The target is a TfoX C-terminal domain-containing protein.

Target sequence: MSQLTNLPNIGKILEKQLNTVGIKTIEDLKEIGSKEAWLKIREIDDSACYNRLCGLEGAIQNIRWFDLSDKDKKDLKDFYQFCK

Starting nanobody, numbered sequentially along the chain: QVQLVESGGGLVQPRGSLRLSCAASGFTDNKYMTSWYRQAPGKEREMVSTIFSFSHYVNYSDSVKGRFTISRDNAKNTVYLHMNSLKPEDTAVYYCNANRYNGNPWGQGTQVTVSS

The predicted pose of the binder on its target:
């Protein structure tokens, strides 16, 4: 059993939300990607913010969200604004 | 390797219609979302529409909402953008991209020109 809380940026609350939408392992998260995972979470939590989107991408890259490259942060911000 | 190829662009009169196609190859399933982007000369590339892999959800930018429709044909691994009520402001190169964590490089796109 993979535990998502072993990844950076993912605490118990976010792990529970990910599990609720069918994302249970890092492999699941990598396959769906940060953007679509965030959208699934927003379907059950409409307060999902840009920082949570960055947290999911950082988890996939195995880094803290504030260490994401400027290019990646801009890409995620553009997506967030489009879907907000 | 994964490739998305855009087609269906052309020259059209105002209020005309076009259907763009985004054909996918190299994917082993349909568990990816697809976004259409466009870039007019001198402007930044902007997201136009997105179709999601896990639900019936689609989204549109305000500038195209009500005029454009995105759909997916899983049997053909193809996403379509039906563009209706076209305006000169819709003139741009249109690109599709599959949003996974290691997204694809941008292709050459397909030119849509709406004459004034």

All structures and effects on binding here are computed by a prediction model, not measured.

## Round 1: Y32L/S53P

The replacements fall in CDR1 and CDR2. The starting nanobody has no reliable pose, so neither Y32 nor S53 has assignable contacts. With Y32L/S53P, predicted binding stays about the same. The pose remains uncertain, and the starting design stays the incumbent.

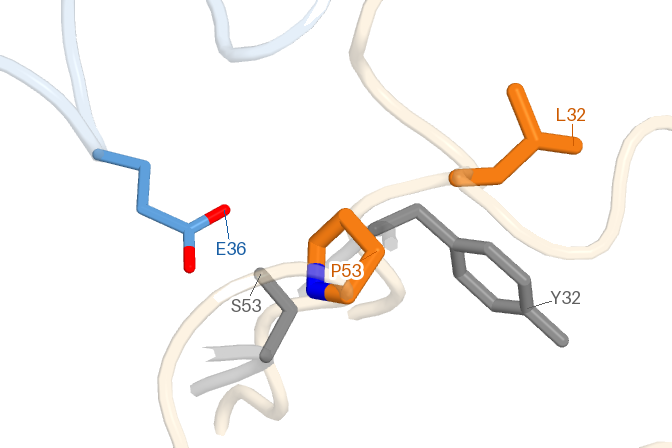
Y32L/S53P near target E36, with old side chains gray, new ones orange and target residues blue. Each close-up shows one of several predicted models, with close polar atoms joined by dashes; the text counts only contacts that most of the models share.

## Round 2: Y32L/Y101L

Y32L is now paired with a replacement at Y101 in CDR3, whose contacts are likewise undefined. The variant is a stronger predicted binder and becomes the incumbent. A pose emerges with L101 against target E57, D72 and L76, while L32 makes no consistent contact. Leucine may fit among these side chains more easily than a tyrosine ring.

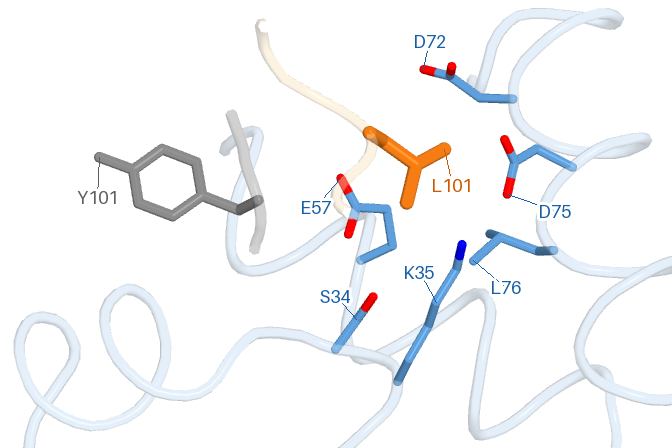
Y101L near target E57, D72 and L76, with the old binder superposed on the new pose.

## Round 3: Y57N/R100H

Y57 in CDR2 grazes target R42 and C83, and R100 in CDR3 hydrogen-bonds to the backbone of target E31. Predicted affinity goes down. Neither new residue keeps a steady contact, and binder N99 loses its hydrogen bonds to target K35. Both shorter side chains may lack the necessary reach.

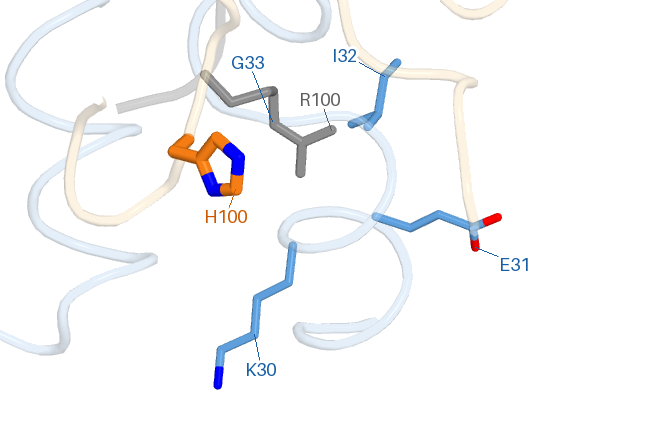
R100H beside target K30, E31, I32 and G33.

## Round 4: S53R/F54L

In CDR2, S53 hydrogen-bonds to target E36 through both backbone and side chain, while F54 rests against E36 and K40. The modelled effect on binding is about neutral, so the incumbent stays. R53 keeps the backbone bond and reaches the target's E31 backbone, perhaps compensating for L54, which only brushes K40.

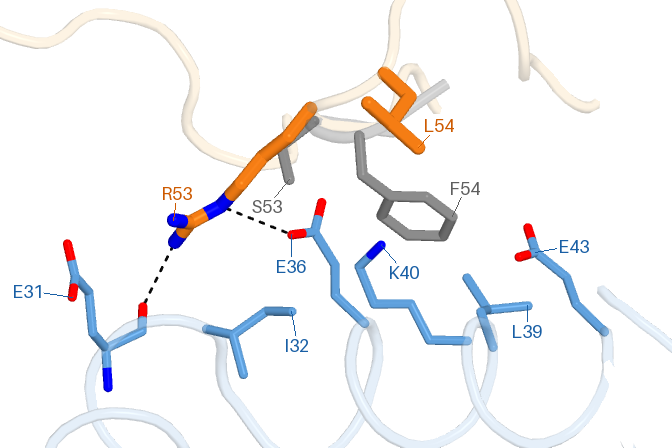
S53R/F54L near target E31, E36 and K40.

## Round 5: M33R/N99R

M33 in CDR1 lies against target K35, E36 and F79, and N99 in CDR3 both packs against and hydrogen-bonds to K35. The variant is predicted to hold the target far less firmly. No reliable pose remains. Long, positive side chains beside a lysine could bring crowding and repulsion, though either replacement might be responsible.

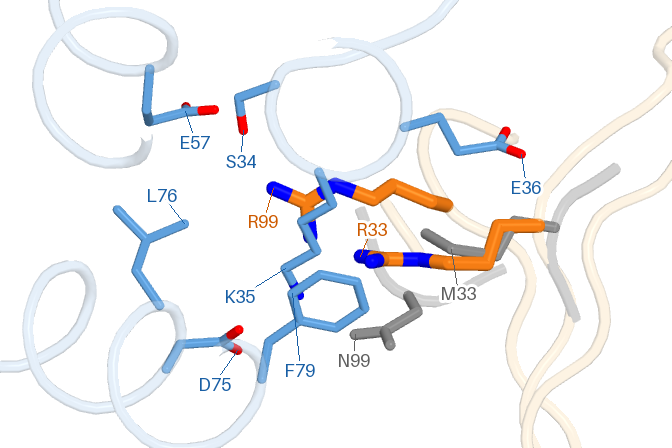
M33R/N99R near target K35, E36 and F79, superposed on the incumbent's pose.

## Round 6: F54L/L101Y

F54 contacts target E36 and K40, and L101 contacts E57, D72 and L76. With these two replacements, binding is expected to weaken. The pose becomes uncertain again. Since F54L was tolerated alongside S53R, the restored tyrosine is the likelier cause, consistent with round 2.

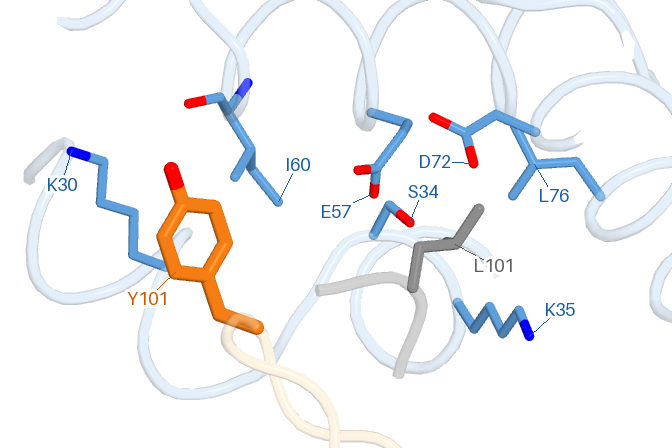
L101Y near target E57, D72 and L76, superposed on the incumbent's pose.

## Round 7: N99M/R100K

These CDR3 neighbours hydrogen-bond to the target, N99 to K35 and R100 to the E31 backbone. The variant is a weaker predicted binder than the incumbent. M99 keeps the backbone bond and packs against K35 and F79, but cannot supply the side-chain bond. K100 finds no steady partner, suggesting that positive charge alone cannot replace arginine's guanidinium group.

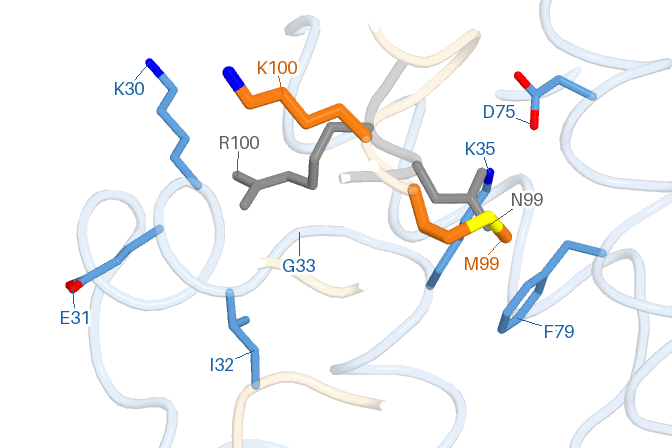
N99M/R100K near target E31, K35 and F79.

## Round 8: M33R/S53T

Both positions face target E36: S53 hydrogen-bonds to it, and M33 packs against it, K35 and F79. Predicted affinity falls sharply, and the pose is lost. This is the second such result with R33, hinting that arginine fits poorly here, although the threonine's contribution is unresolved.

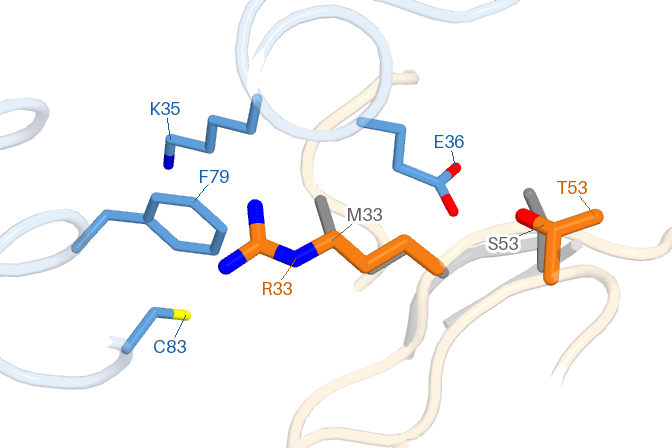
M33R/S53T near target K35, E36 and F79, superposed on the incumbent's pose.

## Round 9: F54W/R100F

F54 sits against target E36 and K40, while R100 bonds to the E31 backbone. The computed change in binding is downward. W54 actually adds contact with target I32 and a hydrogen bond to E36, but F100 makes no steady contact. Losing the arginine probably outweighs whatever the larger ring offers.

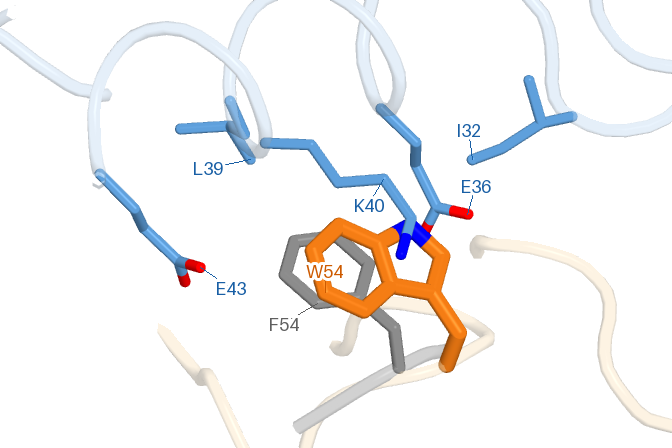
F54W near target I32, E36 and K40.

## Round 10: S53R/F54R

Arginines replace S53, which hydrogen-bonds to target E36, and F54, which lies against E36 and K40. The variant is predicted to hold the target about as firmly, and the incumbent stays. R53 retains the backbone bond, R54 forms a salt bridge with target E31, and binder Y57 meets target L39. These gains may simply balance the lost aromatic packing and serine bond.

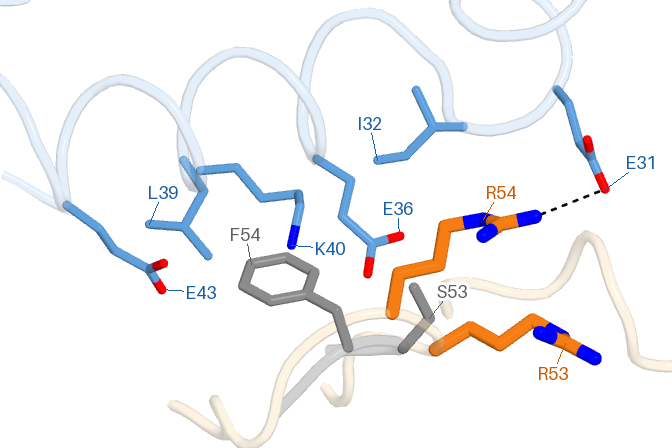
S53R/F54R near target E31, E36 and L39.

## Round 11: M33S/N99R

M33 packs against target K35, E36 and F79, and N99 hydrogen-bonds to K35. With M33S/N99R, binding is expected to weaken greatly. There is no dependable pose to interpret. As in round 5, R99 may be unfavorable beside the lysine, but its effect cannot be separated from the change at 33.

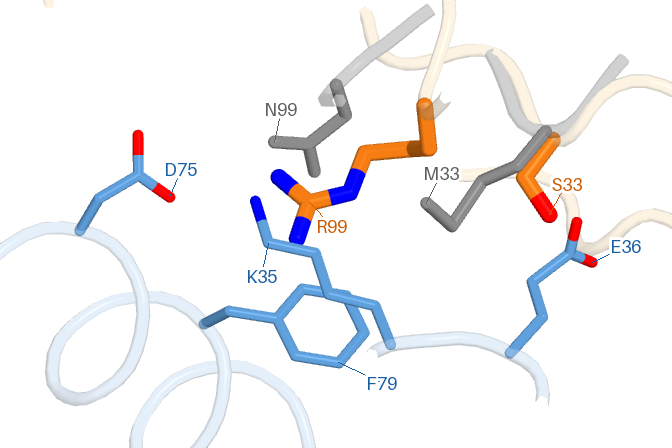
M33S/N99R near target K35, E36 and F79, superposed on the incumbent's pose.

## Round 12: M33T/S53N

The replacements remove M33 from target K35, E36 and F79, and S53 from its hydrogen bonding with E36. This variant is a far weaker predicted binder, again without a reliable pose. Branched threonine or the bulkier asparagine might fit badly around E36, but no contacts are available to test that idea.

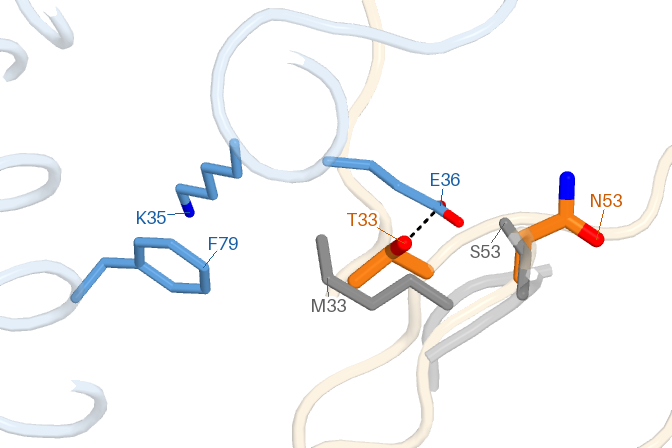
M33T/S53N near target K35, E36 and F79.

## Round 13: F54Y/L101R

F54 touches target E36 and K40, while L101 sits among E57, D72 and L76. Predicted affinity drops. Y54 adds I32 packing and a backbone bond to E36, but R101 only skims E57, and binder N99 loses its backbone bond to target K35. Despite the nearby acids, position 101 seems to need nonpolar packing more than positive charge.

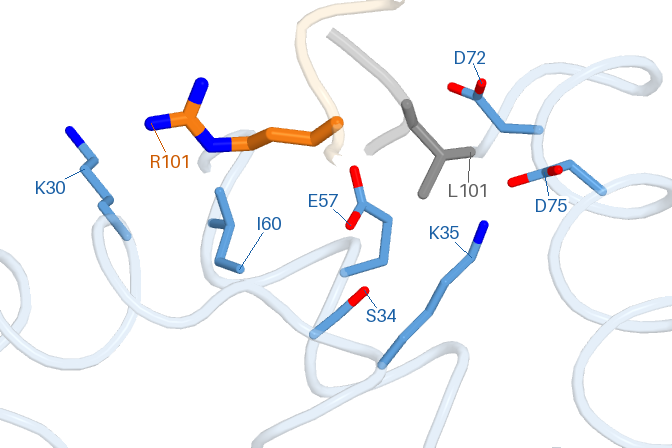
L101R near target K35, E57 and D72.

## Round 14: S53R/F54V

Once more the replacements involve S53, bonded to target E36, and F54, against E36 and K40. Modelled binding shows little change, leaving the incumbent in place. Both new residues bond to E36 through their backbones, V54 touches K40, and binder Y57 gains target L39. Backbone bonding may explain why this loop tolerates such different side chains.

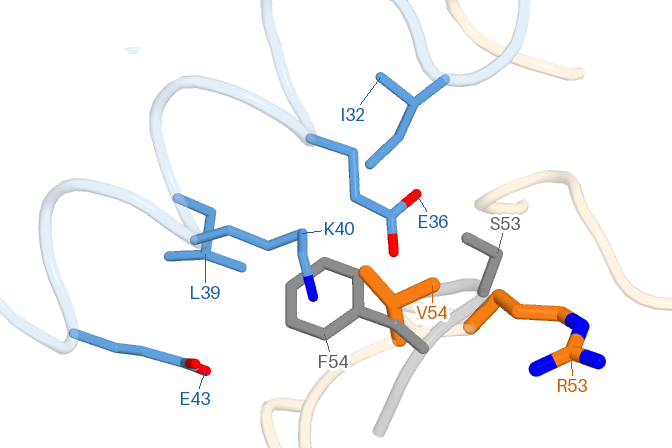
S53R/F54V near target E36, L39 and K40.

## Round 15: M33S/S53A

Smaller residues replace M33, which contacts target K35, E36 and F79, and S53, which hydrogen-bonds to E36. The variant is predicted to hold the target far more firmly and becomes the incumbent.

S33 hydrogen-bonds to E36, while A53 hardly touches it. In CDR2, T50 gains target F82, F52 gains K35, and F54 gains a backbone bond to E36 while leaving K40. Binder N99 loses its side-chain bond and packing with K35. Removing bulk plausibly lets CDR2 settle against the target, though neither replacement can be credited alone. Serine is evidently acceptable at 33 here, which casts more suspicion on N99R in round 11.

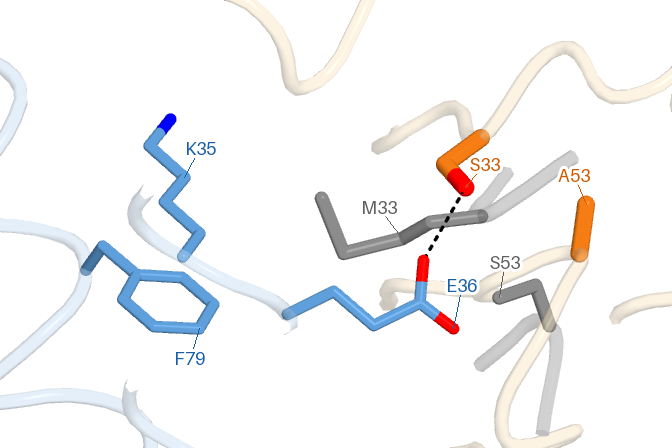
M33S/S53A near target K35, E36 and F79.

## Round 16: T34L/F54W

T34 in CDR1 has no steady target contact, while F54 now packs against target E31, I32 and E36. With T34L/F54W, predicted binding improves, and both replacements are carried forward. W54 spans I23, I32, E36 and K40 and keeps the backbone bond to E36, although binder S33 loses its hydrogen bond. The broader ring is the likely contributor, with R100 present this time, unlike round 9. L34 makes no steady contact but could act indirectly.

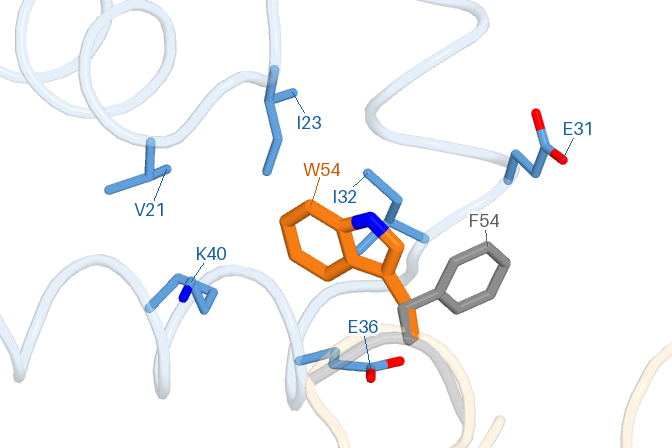
F54W near target I23, I32, E36 and K40.

## Round 17: W54F/R100S

W54 covers target I23, I32, E36 and K40. R100 now bonds to the backbones of target K30 and E31 and packs against E31 and G33. The variant is a weaker predicted binder than the incumbent. F54 gives up I23 and K40, and S100 has no steady contact, so both replacements may contribute.

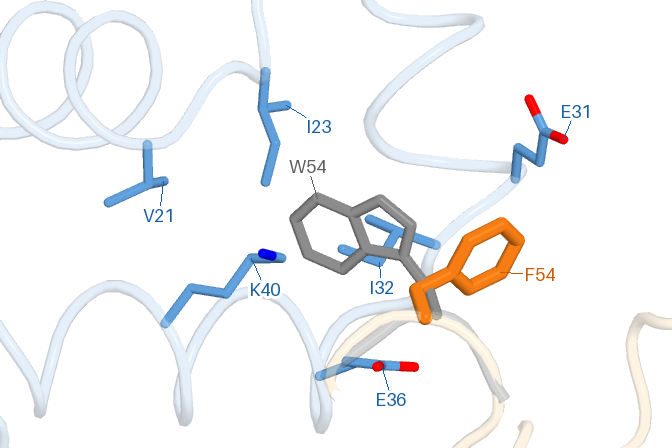
W54F near target I23, I32, E36 and K40.

## Round 18: S55N/L101K

S55 in CDR2 hydrogen-bonds to target E36 through backbone and side chain, while L101 packs against K35, E57, D72, D75 and L76. Predicted affinity falls steeply. N55 loses E36 and only grazes E43. K101 forms a salt bridge with D72 but otherwise packs only against E57, and binder R100 loses its bond to target K30. The new ion pair apparently cannot repay these losses.

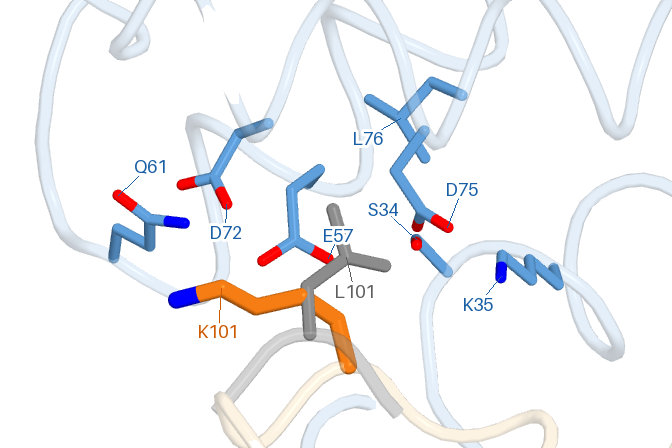
L101K near target K35, E57, D72 and L76.

## What the target wants

The best design comes from round 16 and carries Y32L/M33S/T34L/S53A/F54W/Y101L. It has a confident modelled interface and is predicted to bind far better than the start.

Final sequence: QVQLVESGGGLVQPRGSLRLSCAASGFTDNKLSLSWYRQAPGKEREMVSTIFAWSHYVNYSDSVKGRFTISRDNAKNTVYLHMNSLKPEDTAVYYCNANRLNGNPWGQGTQVTVSS

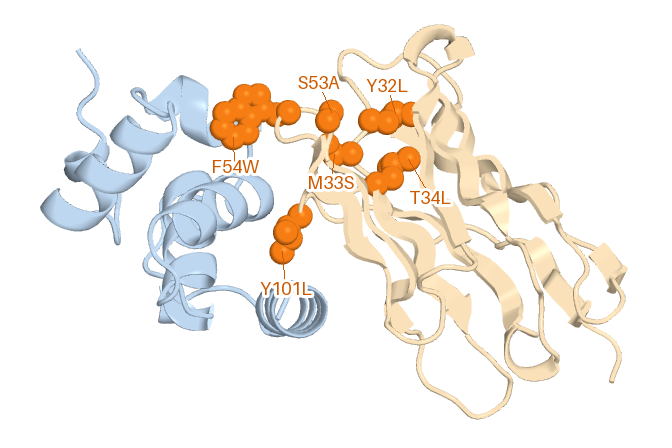
The final complex, with the target pale blue, the binder pale orange and side chains differing from the start as orange spheres.

The predictions favor an interface carried by CDR2 and CDR3 around target K35 and E36. In CDR2, a broad aromatic at 54 covers target I23, I32, E36 and K40, while the small, polar S55 and the backbone of 54 hydrogen-bond to E36. Small residues together at 33 and 53 appear to make room for this. Binder F52 and Y57 pack around target L39, F79 and C83, and framework M47 joins T50 and N59 against target F82.

In CDR3, the predictions favor N99 with its backbone bond to target K35, an arginine at 100 to reach the K30 and E31 backbones, and a compact hydrophobic leucine at 101 against L76 and its charged neighbours.

They argue against arginine at 33 or 99, any tested substitute for R100, asparagine at 55, and tyrosine or a positive charge at 101, even with acids nearby. Since every replacement was tested in a pair, these individual preferences remain inferences.